Side-chain replacements in a minibinder for a copper chaperone

The target is a copper chaperone from Bacteroidota.

Target sequence: MIEIFKTNVQEKKQATTLVALLSDRFSDFSIGFDLEDCDKILRVEGRNINPSVIIETMQSQGYSCEILI

Starting binder sequence: SAAEVEEILARIRRKMSLADSRLNSYLANREFERAKNLLRKVEIYISANFVEVREVAGNDQEALRAIEELHREYLRKVAKFRKIIERKLAEQAQ

Computed backbone of the complex, before any changes:
């Protein structure tokens, strides 16, 4: 299962920090960013992904995050 | 299982509905490059869900028929949006 999110993450350093935080909290998920995409994509792969929890975690770090599709 | 197939098909329908809504919004606002970029992501990520659900269905012929019916509707919608977006981008370049 893959979920993708639109974010406002702009910098690679920010993305690296967020991947570390998200991977620590969701140890069974594969997490990555595509910052070259105009939507600054967060990609999450795993089983039983709860998009609301991902969104809330991103917001807690000061970033916007919404389901893209 | 049949329940798992139905859950994945429901997820695909929700993604198609959200994609449809976003694409129409971009088109209405004349954001044709954003519509093109979104359609590319639709093709990548929704297609992966069809691969997944076919694997889960295995040899269940009723499930496979339901999957292929939804897949044909998906392909029809994607082709329609691609044609509209390509036309609008060509008009802007004139």
């Amino acid at each position: 299962m893959i979920e993708i999110f639109k974010t406002n993450v702009q910098e690679k350093k920010q993305a690296t920090t967020l991947v570390a935080l998200l991977s620590d909290r969701f140890s069974d998920f594969s997490i990555g960013f595509d910052l070259e995409d105009c939507d600054k994509i967060l990609r999450v792969e795993g089983r039983n992904i709860n998009p609301s929890v991902i969104i809330e975690t991103m917001q807690s770090q000061g970033y916007s995050c919404e389901i893209l599709i | 299982s049949a329940a798992e197939v139905e859950e994945i098909l429901a997820r695909i329908r929700r993604k198609m509905s959200l994609a449809d809504s976003r694409l129409n919004s971009y088109l209405a606002n004349r954001e044709f490059e954003r519509a093109k970029n979104l359609l590319r992501k639709v093709e990548i990520y929704i297609s992966a869900n069809f691969v997944e659900v076919r694997e889960v269905a295995g040899n269940d012929q009723e499930a496979l028929r339901a999957i292929e019916e939804l897949h044909r509707e998906y392909l029809r919608k994607v082709a329609k949006f691609r044609k509209i977006i390509e036309r609008k981008l060509a008009e802007q370049a004139q």

All structures and binding outcomes described here are computed predictions, not measurements.

1. Problem: The first mutant makes the replacements R11->V and Y45->M in the starting design. Binder R11, in helix 1, rests on target M1, and Y45, in helix 2, lies against target I2, I4 and R43. Is this mutant predicted to be a poorer binder than the start?

Solution: Yes, a far poorer one, so the start remains the running best. V11 has no lasting contact, M45 lies on target I69 instead, and binder K15 and R22 lose polar contacts. A flexible methionine may cover the target's strands less well than a ring, though the two replacements are not tested separately.

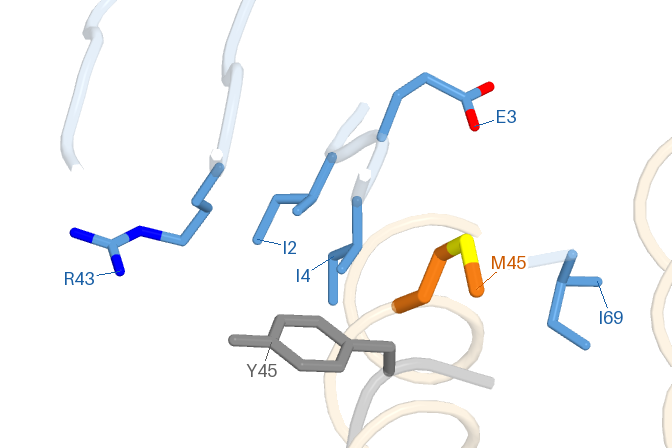
Y45->M near target I2, E3, I4, R43 and I69, with the old side chain gray, the new one orange and target residues blue. The close-ups each come from a single predicted structure, whose polar contacts are dashed; some don't hold up in repeat predictions, and the text doesn't count them.

2. Problem: Binder L38, in helix 2, touches target L68. Suppose L38->V were present. Would predicted binding be poorer?

Solution: Yes, poorer. V38 only grazes target I69, and binder K41 loses its salt bridge to target D39, although binder N37 gains a hydrogen bond to target D37. Valine is probably too short to fill the space beside target L68.

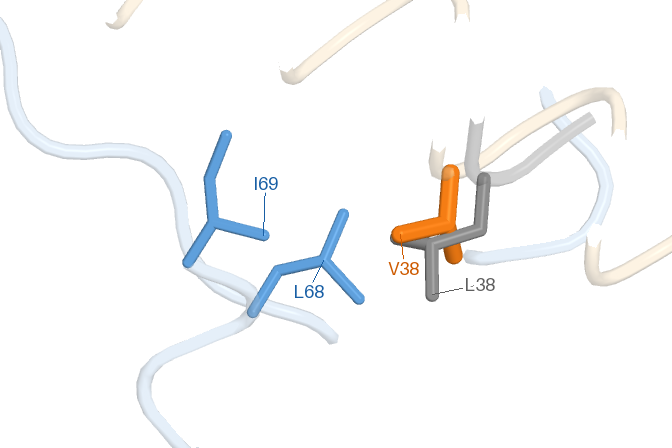
L38->V beside target L68 and I69.

3. Problem: Binder R22, in helix 1, forms a salt bridge with target E66 and hydrogen bonds to the backbone of I67 and L68. Binder Y45 covers target I2, I4 and R43. Is a mutant with R22->A and Y45->S expected to hold the target more tightly?

Solution: Seemingly not; its predicted grip loosens greatly. The complex cannot be modelled reliably, so the new contacts are unknown. Shrinking both large side chains plausibly removes support on both helices at once.

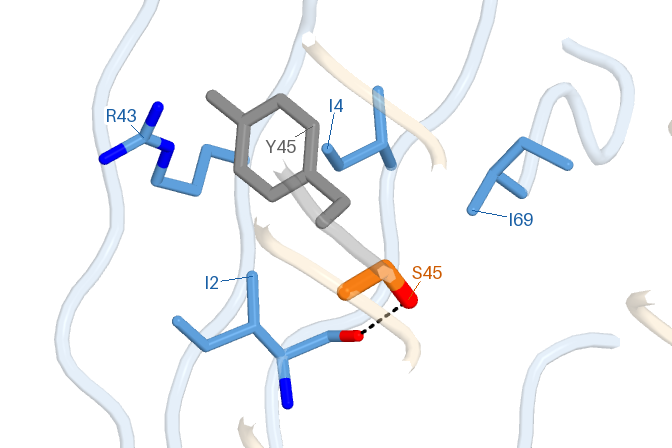
Y45->S with target I2, I4, R43 and I69.

4. Problem: In helix 1, binder R11 touches target M1, while K15 pairs with target E3, touches I69 and hydrogen bonds to its backbone. Do R11->V and K15->S bring about stronger predicted binding than that of the running best?

Solution: Yes, and this mutant becomes the running best. V11 still touches target M1, and S15 keeps both interactions with target I69, without the salt bridge. Binder E4 now pairs with target R47, and binder I8 and L38 reach target M1 and I69, respectively. The smaller side chains may together let helix 1 settle more comfortably against the target.

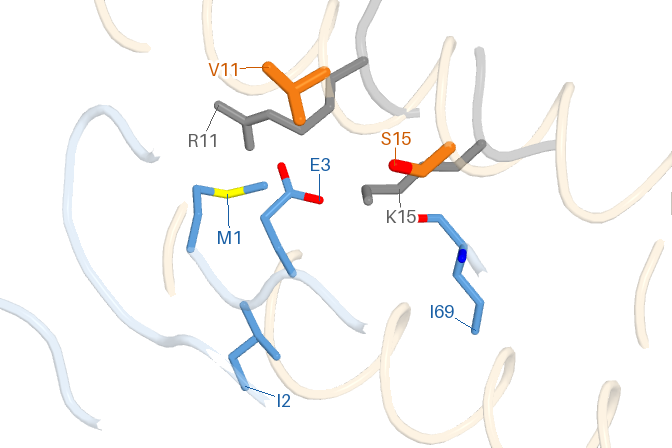
K15->S and R11->V with target M1, I2, E3 and I69.

5. Problem: Binder L18, in helix 1, lies against target I67 and I69, and binder L38 against target L68 and I69. Can you work out whether L18->P with L38->A gives the target a stronger predicted partner?

Solution: No, a far weaker one, with no dependable bound arrangement. Proline lacks the backbone NH that a helix uses for hydrogen bonding, and alanine offers little nonpolar surface. Helix distortion and lost packing could both contribute.

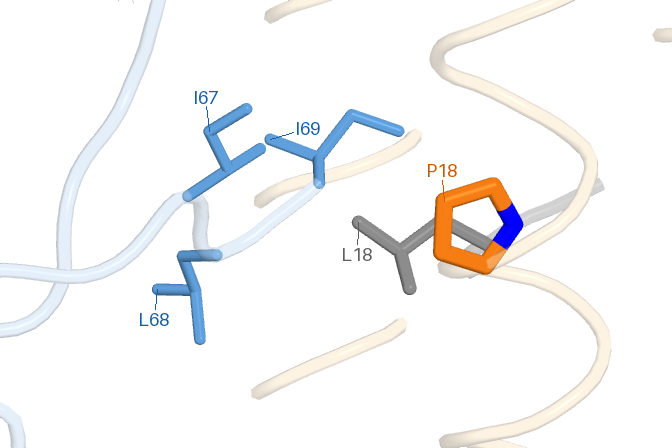
L18->P near target I67, L68 and I69.

6. Problem: Binder V11 touches target M1, and binder S15 touches target I69 and bonds to its backbone. Do V11->K and S15->K strengthen the modelled binding?

Solution: No, it gets much weaker. Both lysines keep those contacts and add salt bridges to target E3, but binder L18, L38 and K41 lose packing against target I67, I69 and D37, respectively. Long, charged side chains here seem to disturb the wider fit by more than their salt bridges repay.

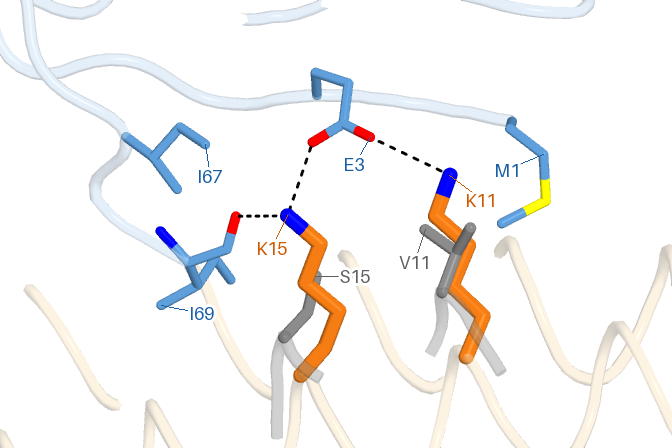
S15->K and V11->K with target M1, E3, I67 and I69.

7. Problem: Binder R22 pairs with target E66, rests on L68 and bonds to the backbone of I67 and L68. Is the R22->W mutant predicted to be a poorer binder than the running best?

Solution: No, a roughly equivalent one, and R22 stays. W22 lies on target E66 and L68 and keeps the backbone bond to L68, while binder S15 and L38 lose touch with target I69. The broad indole, which can also donate a hydrogen bond, may make up for the lost interactions.

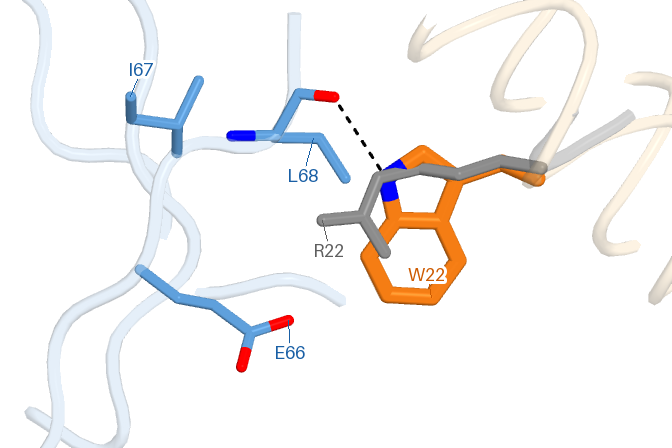
R22->W beside target E66, I67 and L68.

8. Problem: Binder N49, in helix 2, touches target M1 and hydrogen bonds to the backbone of target I2. Suppose N49->V were present. Would the design be expected to bind more poorly?

Solution: Yes, more poorly. V49 touches target I2, but its side chain cannot form a hydrogen bond, and the contact with target M1 is gone. The likely cost is leaving a target backbone group without its polar partner.

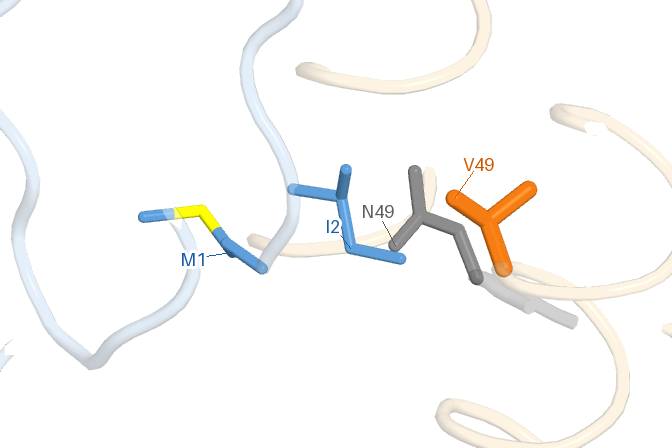
N49->V next to target M1 and I2.

9. Problem: Binder N49 and E52, both in helix 2, touch target M1 and bond to the backbone of target I2 and M1, respectively. Does a mutant with N49->V and E52->I hold the target more tightly in the prediction?

Solution: Seemingly not; its grip loosens greatly, and no trustworthy placement emerges. The loss exceeds that from N49->V alone, perhaps because neither position can now hydrogen bond to the start of the target chain.

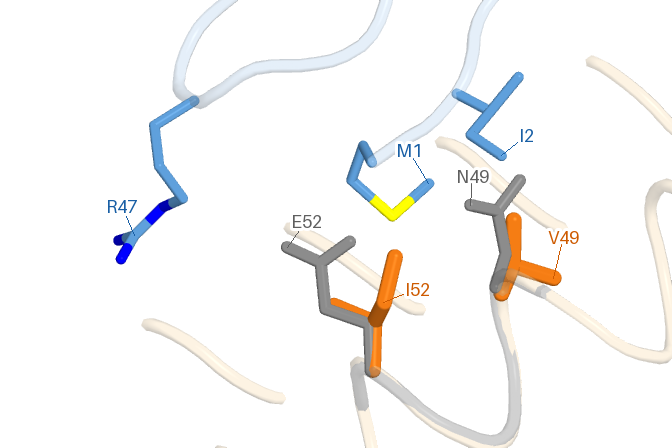
E52->I and N49->V, laid onto the earlier design's pose, with target M1, I2 and R47.

10. Problem: Binder I8, in helix 1, and E52 both touch target M1, and E52 also bonds to its backbone. Do I8->M and E52->D bring about stronger computed binding?

Solution: Yes, stronger binding is predicted, and both replacements pass into the running best. M8 and D52 keep those contacts, and binder N49 gains packing against target I2, although D52 sits near the like charge of target E45. A pliable methionine and a shorter acid may fit better around target M1, but neither can be credited alone.

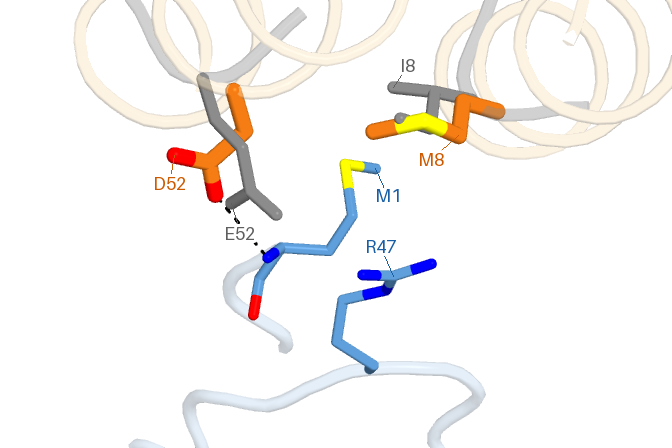
E52->D and I8->M with target M1 and R47.

11. Problem: Binder M8 now rests on target M1. Can you tell whether M8->F gives the target a stronger predicted partner than the running best?

Solution: No, a weaker one. F8 still touches target M1, but binder I12 and N49 no longer do. The rigid ring probably disrupts the group of side chains that surrounds this target residue.

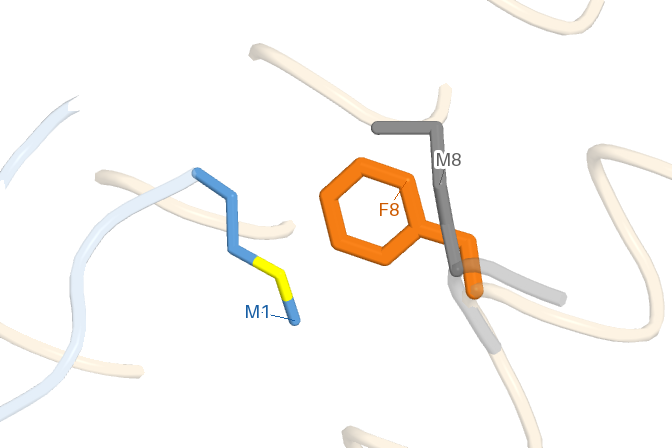
M8->F beside target M1.

12. Problem: Binder S15 touches target I69 and bonds to its backbone, while binder R22 engages target E66, I67 and L68. Do S15->F and R22->K strengthen predicted binding?

Solution: No, it gets far weaker. F15 lies on target L68 and I69 without a hydrogen bond, and K22 merely brushes target L68. Binder L18 loses target I67, although binder R40 gains a salt bridge to target D34. Bulk at position 15 and the lost backbone bonds may both matter; keeping a positive charge at 22 does not preserve arginine's contacts here.

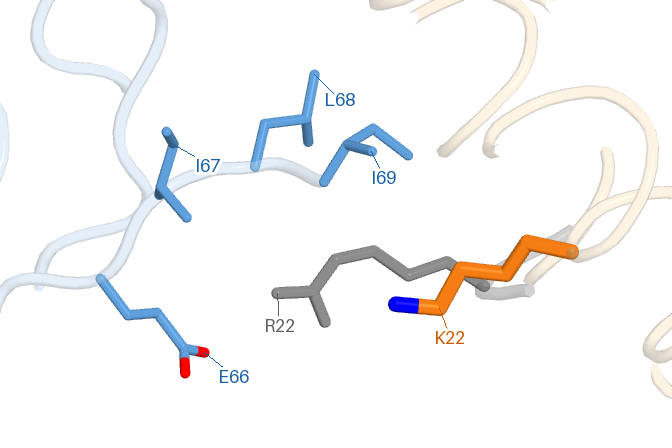
R22->K with target E66, I67, L68 and I69.

13. Problem: Binder L18 touches target I67 and I69, and in the current model binder Y45 also lies on target I69. Is a mutant with L18->S and Y45->F predicted to be a poorer binder?

Solution: Yes, a far poorer one. F45 still meets target I69, but S18 makes no lasting contact, and binder R22 loses its bond to the backbone of target L68. The contacts point to the missing leucine, though a cost from removing the tyrosine hydroxyl cannot be excluded.

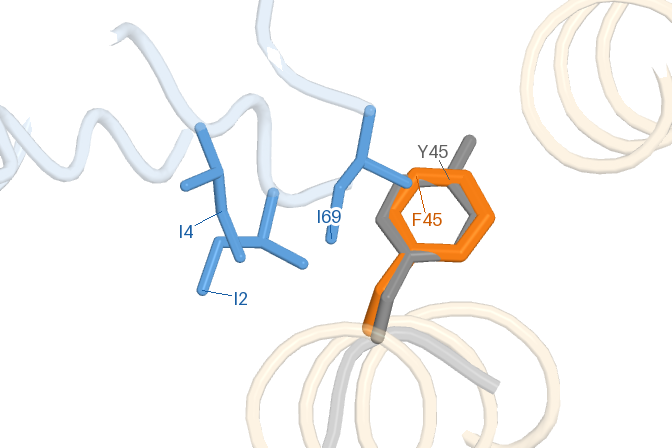
Y45->F near target I2, I4 and I69.

14. Problem: Binder L38 sits against target L68 and I69. Suppose L38->W were present. Would modelled binding become poorer?

Solution: Yes, poorer. W38 touches the same residues, but its neighbours rearrange. Binder S15 loses its bond to target I69, binder L18 loses its contact there, and binder R22 trades target E66 for D39. Binder Y45 and I46 gain some packing. Since valine also fares worse, this site seems to suit something of leucine's size.

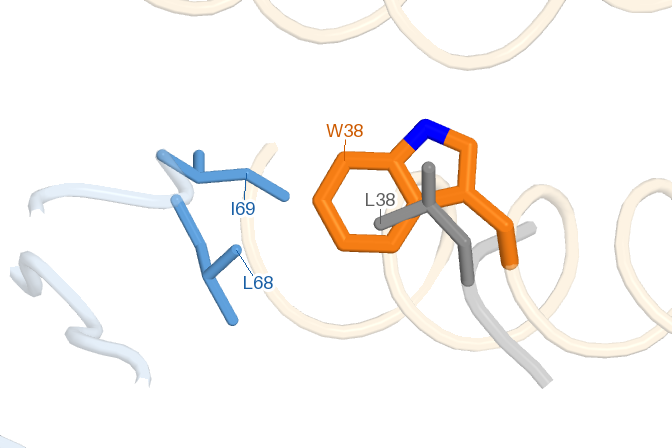
L38->W beside target L68 and I69.

15. Problem: Binder K77, in helix 3, makes no lasting contact with the target. Is the K77->L mutant expected to hold the target more tightly?

Solution: Seemingly yes, and it becomes the running best. L77 has no lasting contact either. Elsewhere, binder R14 gains packing against target I67 and a backbone bond to I69, and binder L18 reaches target L68, while binder I12, S15 and L38 lose some packing. Direct contact does not explain the gain; leucine might stabilize or subtly shift the binder's helices.

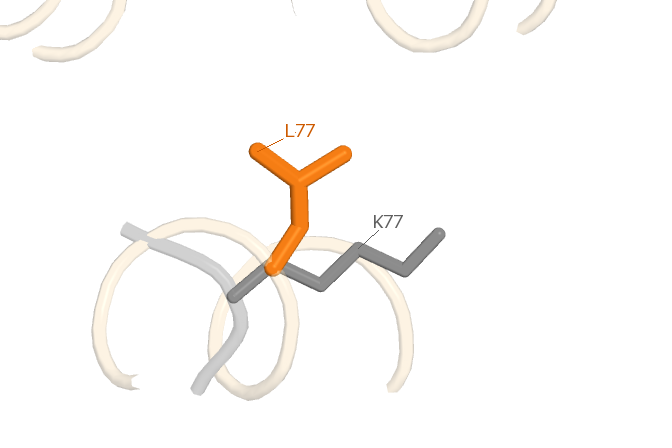
K77->L, with no target residue close enough to be drawn.

16. Problem: In the running best, binder Y45 covers target I2, I4 and R43, and A48, a turn along helix 2, just grazes target I2. Do Y45->L and A48->W bring about stronger predicted binding?

Solution: No, it weakens. L45 touches target I2, E3, I4 and I69 but not R43, and W48 rests on target I2. Binder K41 shifts some packing from target D37 to I4, and binder I46 loses target I69. Either the missing tyrosine ring or the added bulk could be seating helix 2 less well.

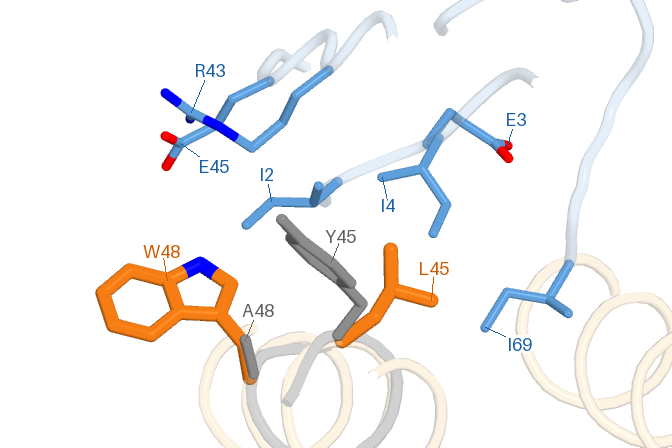
Y45->L and A48->W with target I2, E3, I4, R43, E45 and I69.

17. Problem: Binder D52 touches target M1, bonds to its backbone and lies near the negative charge of target E45. Can you judge whether D52->L gives the target a stronger predicted partner?

Solution: No, a roughly equivalent one, so D52 stays. L52 lies against target M1 and I2. Added nonpolar contact and relief from charge repulsion plausibly offset the lost hydrogen bond.

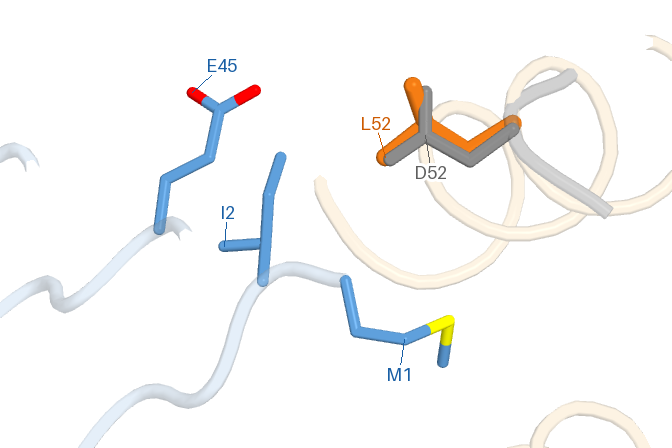
D52->L with target M1, I2 and E45.

The best design overall is mutant 15, which carries I8->M, R11->V, K15->S, E52->D and K77->L. It is predicted to bind far better than the start, and its interface is modelled with confidence.

Final sequence: SAAEVEEMLAVIRRSMSLADSRLNSYLANREFERAKNLLRKVEIYISANFVDVREVAGNDQEALRAIEELHREYLRLVAKFRKIIERKLAEQAQ

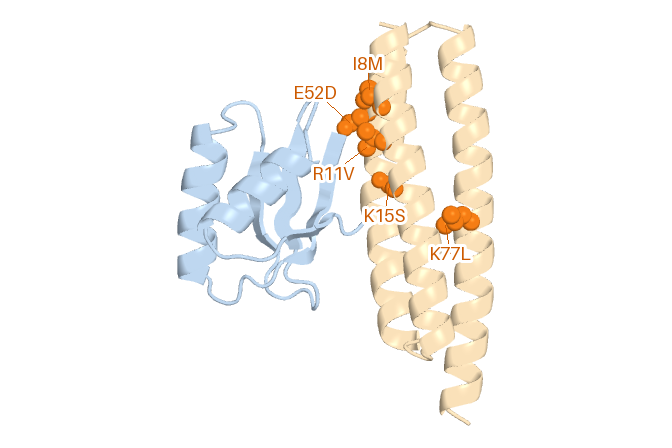
The whole final complex, with the target pale blue, the binder pale orange and side chains that differ from the start as orange spheres.

The predictions favor a binder whose first two helices hold both ends of the target chain through nonpolar packing and hydrogen bonds to the backbone. Around target M1 and I2, they favor methionine over phenylalanine at binder position 8 and a hydrogen-bonding asparagine at 49. With that asparagine present, position 52 accepts aspartate or leucine. Compact residues at binder positions 11 and 15, valine and serine together, do better than long positive ones, even when those pair with target E3.

Along target E66 to I69, the predictions favor leucines at binder positions 18 and 38, and arginine or tryptophan at 22, both of which can pack while bonding to the backbone. Binder Y45 covers target I2, I4 and R43; every mutant lacking it fares worse, though each also carries another replacement. Charge pairs complete the modelled interface: binder R34 and K41 with the target's acidic D37 to D39 loop, binder R14 with target E3, and binder E4 with target R47. Away from the target, leucine is favored over lysine at 77.

The predictions argue against shrinking or enlarging binder L38 and against removing the hydrogen bond from N49. On the evidence of paired replacements, they also discourage proline or serine at 18 and bulky rings at 15 or 48. A new contact is worth having only if the rest of the fit survives it.